# Substitutions in a nanobody against a bacterial HTH cro/C1-type domain-containing protein

The target was a bacterial HTH cro/C1-type domain-containing protein.

Target sequence: MPKPRTQTGEKNLVSKHLIELRRKNNYSQRDLAYRLQLAGYDMDKNVITRIETNKRYVTDLELKALKEIFHVSYDYLIDGMEDSEETS

Starting nanobody sequence: ELQLVESGGGLVQAGGSLTVSCAASGRTSGIIAMAWSRQAPGKERELVAGINSYGRKFYADTVKGRFTISRDNAKNTLYLQMNSLKPEDTAMYYCAALQQDKYDLRNLDVYWGQGTQVTVSG

The two are predicted to dock like this:
Amino acid sequence: MPKPRTQTGEKNLVSKHLIELRRKNNYSQRDLAYRLQLAGYDMDKNVITRIETNKRYVTDLELKALKEIFHVSYDYLIDGMEDSEETS
Amino acid sequence: ELQLVESGGGLVQAGGSLTVSCAASGRTSGIIAMAWSRQAPGKERELVAGINSYGRKFYADTVKGRFTISRDNAKNTLYLQMNSLKPEDTAMYYCAALQQDKYDLRNLDVYWGQGTQVTVSG
Repeated sequence: MPKPRTQTGEKNLVSKHLIELRRKNNYSQRDLAYRLQLAGYDMDKNVITRIETNKRYVTDLELKALKEIFHVSYDYLIDGMEDSEETS
Repeated sequence: ELQLVESGGGLVQAGGSLTVSCAASGRTSGIIAMAWSRQAPGKERELVAGINSYGRKFYADTVKGRFTISRDNAKNTLYLQMNSLKPEDTAMYYCAALQQDKYDLRNLDVYWGQGTQVTVSG
């Protein structure tokens, strides 16, 4: 059975938003992977690279890890919805 | 700045036990996780065990069942109890912490200690 893809053939919805978050915090892909691993999430630099280049699906466990590290909503990670100014 | 100082390393015989400690000082608020890593000569540094601010623990498969991580939040001290030690456990053991940045709480800073040597002789 083929795995689901976006209308444009992408494997995940997170890639653009992850790149934006990582760059906003001045993290390299290795910097982000290091932080995830220290927090107990098994996501190395190669995993980050493949997510960001849409070469890899994102599991719900990985999505939860990214939400917890960046302190953002799932809506931001999946859909890119801005949330910081409305919750102040 | 957050500072991490490890202690408790030493020489032990195979099958023995040892506890290493990591004292956190300076700005200790906003620590979201602490971990132990180790590095043997000629090897890459590897994560051994960690604990987050909610008390959730993780262990590398190579130490599971033999090592126990714990944290005393009142003393800001991280512990690693190492039992049934093997020569393969010989390494420099480093304490690490993830801390929310003081000015940008969405940014996480990483701090490392200087390490404590554990040597297991067979």

All structures and binding outcomes here were computed, not measured.

## Trial 1: L108V

Leu108, in the binder's CDR3 (numbered sequentially along the chain), rested against target Ile69, and its backbone hydrogen-bonded to target Tyr27 and Arg35. Swapped into the starting nanobody, L108V made little difference to predicted binding, so the starting sequence remained the working design.

Valine kept all of those contacts. Backbone hydrogen bonds need no particular side chain, which probably explains why a shorter one served about as well.

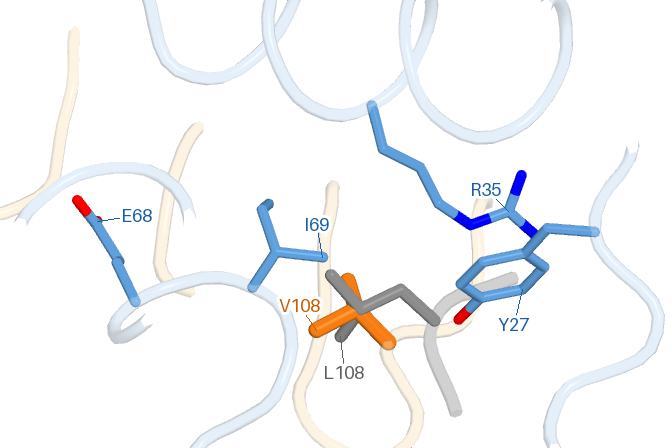
L108V with target Tyr27, Arg35, Glu68 and Ile69, showing the old side chain in gray, the new one in orange and target residues in blue. In every panel, a dashed line is a polar contact in that particular model; the text counts only contacts that most of the models share.

## Trial 2: A35D

Ala35, in CDR1, only grazed target Leu38. The binder with A35D was predicted to underperform the working design by a wide margin, and alanine stayed.

The variant could not be placed reliably on the target, so there were no new contacts to interpret. A plausible cause is the cost of stripping water from a carboxylate beside a leucine, which offers it no polar partner.

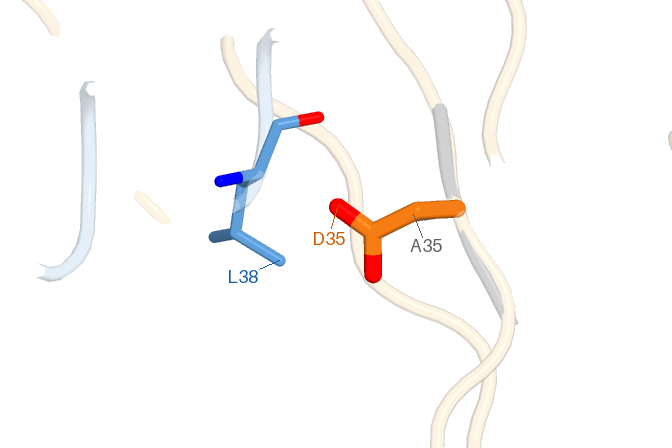
A35D near target Leu38, with the variant superimposed on the earlier design's pose.

## Trial 3: Q100R

Gln100, in CDR3, made only marginal contact with target His71. With Q100R, predicted affinity improved greatly over the working design, and the substitution was carried forward.

Arg100 lay against His71 and hydrogen-bonded to the backbone of target Glu68 and Ile69. Elsewhere, binder Arg106 gained a backbone hydrogen bond to target Asn25 and contact with Val72. Glu68 and Ile69 sit near the end of a target helix, where backbone carbonyls are often left without partners. Arginine's long reach and positively charged, hydrogen-donating tip probably suited that spot.

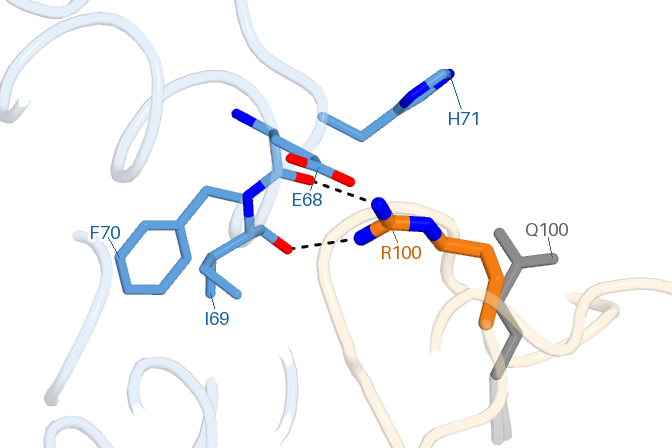
Q100R beside target Glu68, Ile69, Phe70 and His71.

## Trial 4: R100G

This substitution removed the side chain that reached target His71 and the backbone of Glu68 and Ile69. In the working design, R100G severely impaired modelled binding and was dropped.

No dependable binding pose emerged. Glycine has no side chain to replace arginine's hydrogen bonds, and it may also have made CDR3 floppier.

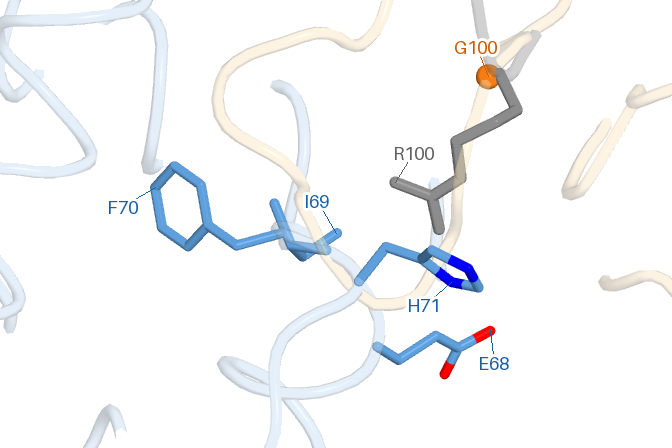
R100G overlaid on the earlier design's pose, with target Glu68, Ile69, Phe70 and His71.

## Trial 5: R106W+N107I

In CDR3, Arg106 touched target Phe70 and Val72, bonded through its backbone to Asn25, and sat near the similarly charged Lys24. Its neighbor Asn107 hydrogen-bonded to target Tyr27. The binder with R106W+N107I was predicted to fall far short of the working design, and neither substitution was kept.

Trp106 contacted target Leu21, Lys24 and Val72, and both new residues made backbone hydrogen bonds to Asn25. The bond from position 107 to Tyr27 was gone. That loss or the bulk of tryptophan could have been responsible, but the paired change did not separate them.

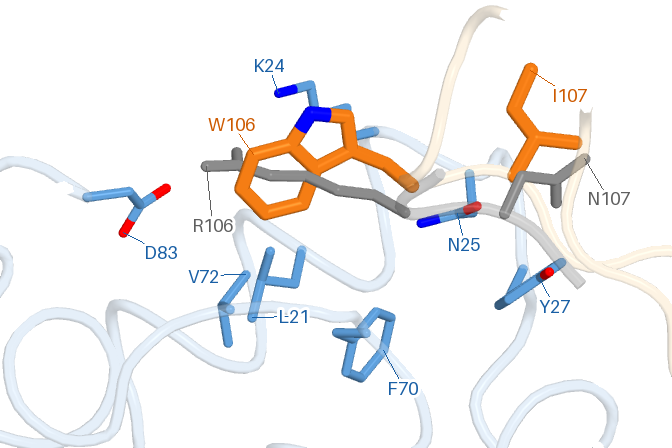
R106W+N107I among target Leu21, Lys24, Asn25, Tyr27, Phe70 and Val72.

## Trial 6: A96M

Ala96, at the base of CDR3, just brushed target Leu38. With A96M, predicted affinity diminished relative to the working design, so alanine was retained.

Met96 reached both Tyr34 and Leu38 on the target, and binder Phe58 gained contact with target Gln37. These added contacts do not explain the decline. Possibly the long, flexible side chain was costly to fit there.

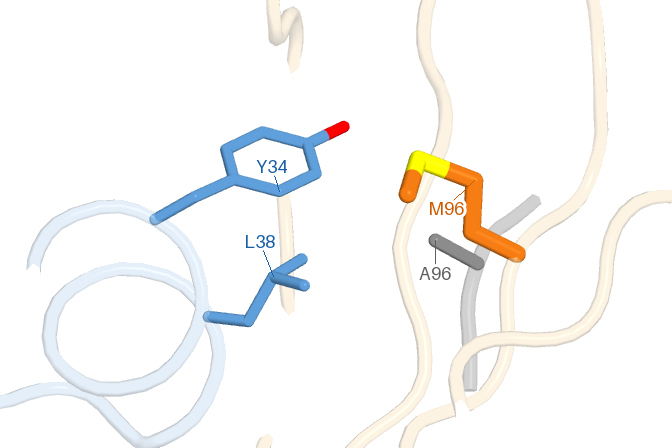
A96M next to target Tyr34 and Leu38.

## Trial 7: R100E

This substitution reversed the charge of Arg100, the partner of target Glu68, Ile69 and His71. Introduced into the working design, R100E sharply weakened predicted binding and was discarded.

Glu100 made no stable contact with the target. Binder Leu105 lost its contact with His71, and binder Arg106 lost its hold on Asn25 and Val72, although it gained a salt bridge with target Glu85. A carboxylate cannot donate hydrogen bonds to backbone carbonyls, and losing that attachment may have unsettled the rest of the loop.

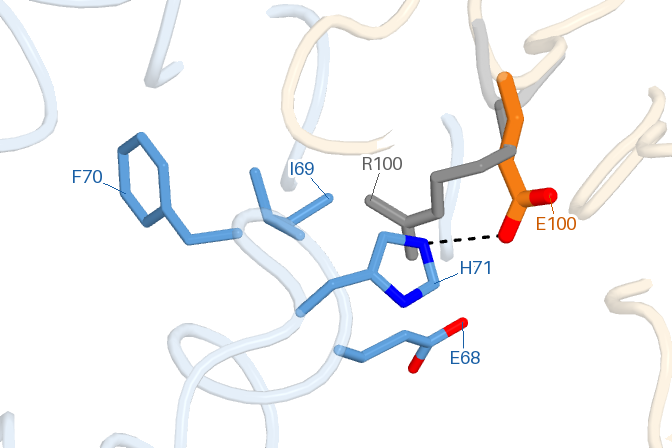
R100E with target Glu68, Ile69, Phe70 and His71.

## Trial 8: R106S

Binder Arg106 leaned on target Phe70 and Val72 and bonded through its backbone to Asn25, with its positive charge close to Lys24. The binder with R106S was predicted to outbind the working design and took its place.

Ser106 kept the backbone bond and added side-chain hydrogen bonds to target Lys24 and Asn25. Binder Asp104 also formed a salt bridge with Lys24. Removing the arginine probably relieved repulsion and let the lysine become a partner, outweighing the lost packing.

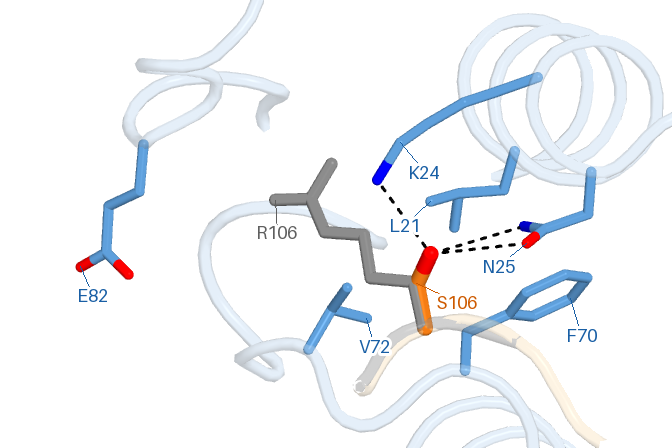
R106S near target Leu21, Lys24, Asn25, Phe70 and Val72.

## Trial 9: A33R+R100Y

Ala33, in CDR1, lightly touched target Leu38 and Ala39, while Arg100 engaged target Glu68, Ile69 and His71. With A33R+R100Y, computed affinity fell far below that of the working design, and the pair was set aside.

The modelled complex was too uncertain to assign contacts. Losing Arg100 was a likely cause, and an arginine at 33 may also have crowded a nonpolar patch, but this trial alone could not divide the blame.

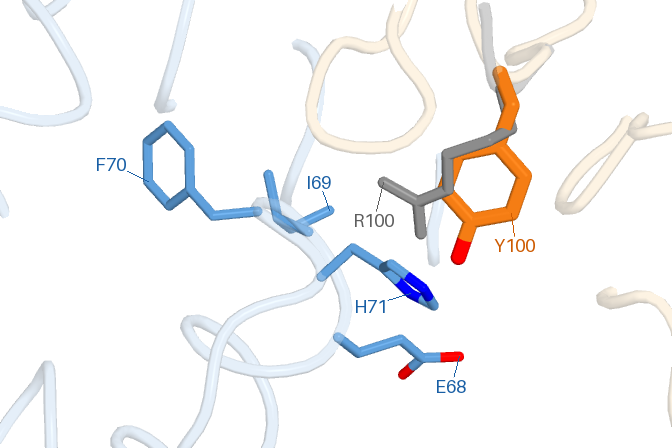
R100Y from the paired variant, placed on the earlier design's pose beside target Glu68, Ile69, Phe70 and His71.

## Trial 10: L105P+L108T

In CDR3, Leu105 lay against target His71, and Leu108 touched target Ile69 while bonding through its backbone to Tyr27 and Arg35. Swapping in L105P+L108T left predicted binding about the same, and the working design kept both leucines.

Pro105 still touched His71. Thr108 preserved the backbone bonds and exchanged the Ile69 contact for side-chain hydrogen bonds to Tyr27 and Arg35. Among other shifts, binder Asn107 engaged target Asn25, while binder Leu98 lost contact with target Leu38. The gains and losses may have roughly cancelled.

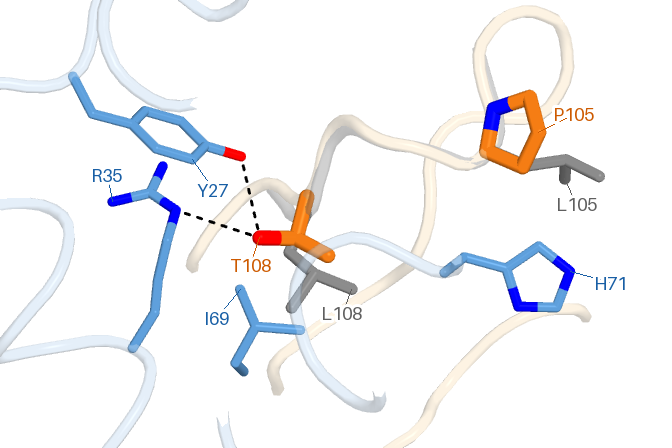
L105P+L108T with target Tyr27, Arg35, Ile69 and His71.

## Trial 11: R100L

Here leucine replaced the arginine that lay along target His71 and bonded to the backbone of Glu68 and Ile69. The binder with R100L was predicted to trail the working design badly and was not kept.

Its position on the target could not be established with confidence. Leucine can pack, but its side chain cannot hydrogen-bond, suggesting that nonpolar contact alone was insufficient here.

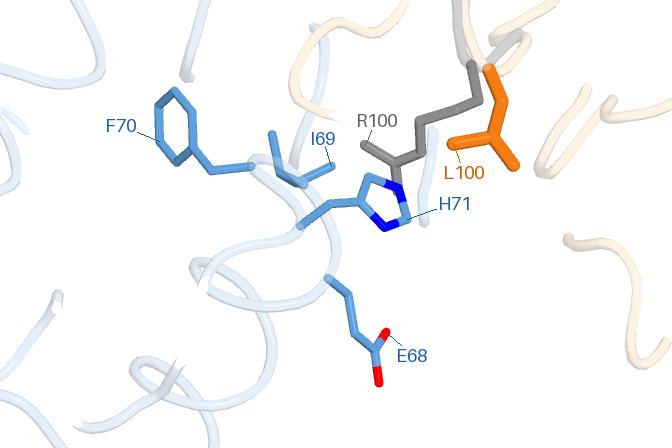
R100L and target Glu68, Ile69, Phe70 and His71.

## Trial 12: L108I

Leu108, which contacted target Ile69 by its side chain and Tyr27 and Arg35 by its backbone, was changed to its isomer. With L108I, predicted affinity stayed close to that of the working design, which went forward unchanged.

Ile108 made the same contacts. Nearby, binder Ala33 and Phe58 picked up target Ala39, and target Leu38 gained binder Ala96 but lost Val110. As with valine and threonine, the preserved backbone bonds seemed to matter more than side-chain shape.

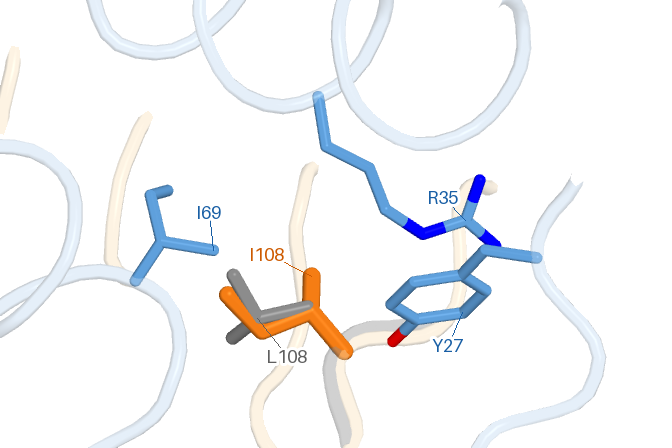
L108I beside target Tyr27, Arg35 and Ile69.

## Trial 13: R100Y

This time tyrosine replaced Arg100, at target Glu68, Ile69 and His71, without an accompanying substitution. On its own, R100Y greatly impaired the working design's modelled binding, so arginine stayed.

Tyr100 hydrogen-bonded to the Glu68 backbone but lost the Ile69 bond and the His71 contact. A neutral hydroxyl on a rigid ring was apparently a poor stand-in for arginine's charged tip. A large predicted loss therefore did not require A33R.

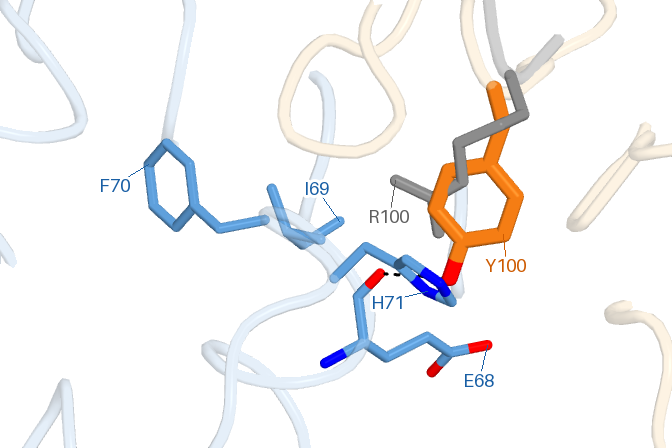
R100Y alone, with target Glu68, Ile69, Phe70 and His71.

## Trial 14: S106Y

Binder Ser106 hydrogen-bonded to target Lys24 and Asn25. The binder with S106Y was predicted to bind much more weakly than the working design, and serine was retained.

Tyr106 rested on target Lys24 and Val72 and kept the backbone bond to Asn25. However, serine's side-chain bonds disappeared, as did the salt bridge from binder Asp104 to Lys24. Together with the arginine and tryptophan variants, this suggested that polar pairing around the lysine was worth more than bulk.

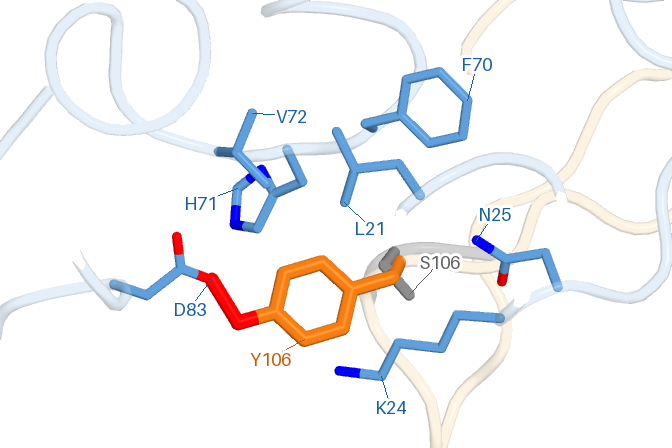
S106Y among target Leu21, Lys24, Asn25, Phe70, His71 and Val72.

## Trial 15: R100N+L105Y

Binder Arg100 and Leu105 both touched target His71, with the arginine also bonding to the Glu68 and Ile69 backbone. With R100N+L105Y, predicted affinity dropped steeply from the working design, and the pair was rejected.

Tyr105 maintained contact with His71, but Asn100 only skimmed it and made no bonds to the target backbone. Asparagine was probably too short to reach. That fits the other replacements of Arg100, although a contribution from L105Y could not be excluded.

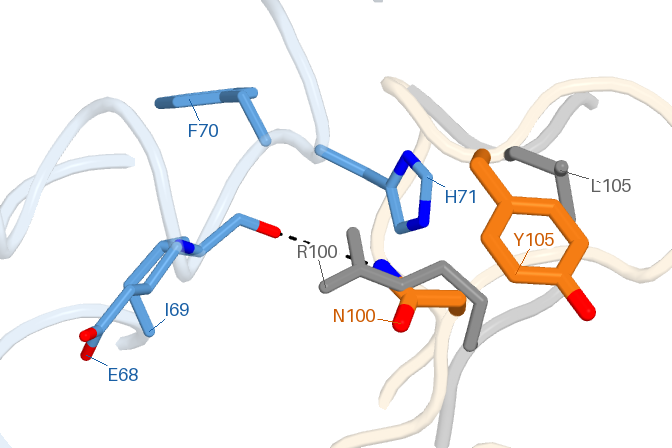
R100N+L105Y near target Glu68, Ile69, Phe70 and His71.

## Trial 16: A96I+N107H

Binder Ala96 had only slight contact with target Leu38, and binder Asn107 hydrogen-bonded to target Tyr27. Added to the working design, A96I+N107H boosted predicted binding, and both substitutions were kept.

Ile96 settled against Leu38 without extending to Tyr34 as methionine had. His107 gave up the bond to Tyr27, hydrogen-bonded to target Asn25, and lay against both residues. A compact branched side chain may fit position 96, and histidine offers both a flat ring and polar atoms, but neither substitution was tested alone.

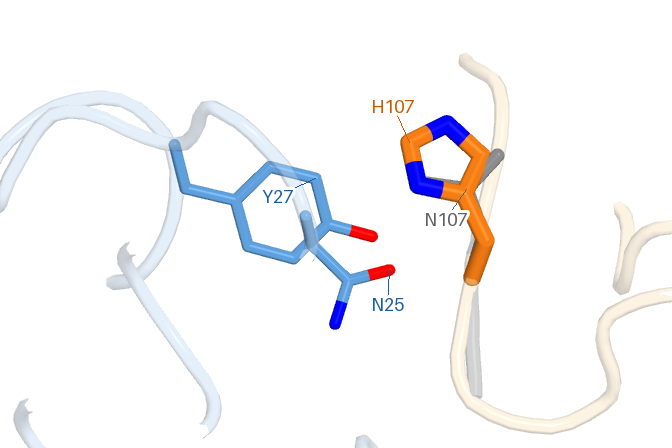
N107H with target Asn25 and Tyr27.

## The final design

The best design in the series carried A96I+Q100R+R106S+N107H. It was predicted to bind far better than the starting nanobody, and its interface was modelled with confidence.

Final sequence: ELQLVESGGGLVQAGGSLTVSCAASGRTSGIIAMAWSRQAPGKERELVAGINSYGRKFYADTVKGRFTISRDNAKNTLYLQMNSLKPEDTAMYYCIALQRDKYDLSHLDVYWGQGTQVTVSG

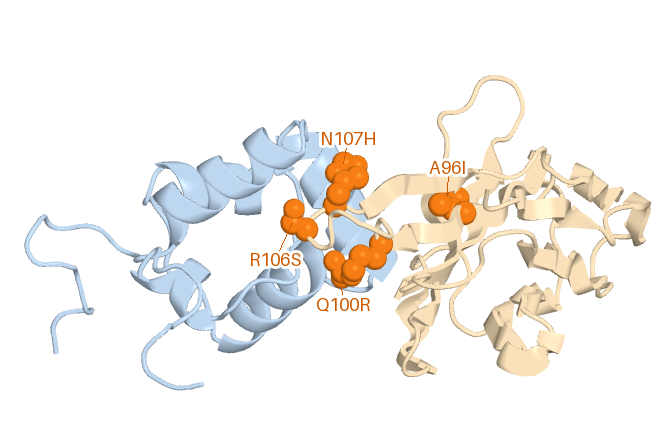
The final complex, with the target in pale blue, the binder in pale orange and side chains that differ from the start as orange spheres.

## What this target wants from a binder

The predictions most strongly favored arginine at binder position 100, where it reached the backbone of target Glu68 and Ile69 and lay against His71. Around target Lys24, Asn25 and Tyr27, they favored polar partners: a small serine at 106, Asp104 for the salt bridge, and a side chain able to hydrogen-bond at 107.

Along the target helix from Tyr34 to Ala39, the preferred design presented nonpolar side chains. Binder Leu47, Phe58, Ile96, Leu98 and Val110 surrounded target Leu38, and Trp112 met target Tyr34. Of these, only position 96 was varied, and its isoleucine was favored jointly with His107. Position 108 appeared to work mainly through its backbone, accepting leucine, valine, isoleucine or, alongside Pro105, threonine.

The predictions argued against aspartate at 35, methionine at 96, a bulky or positively charged residue at 106, and every tested replacement for Arg100.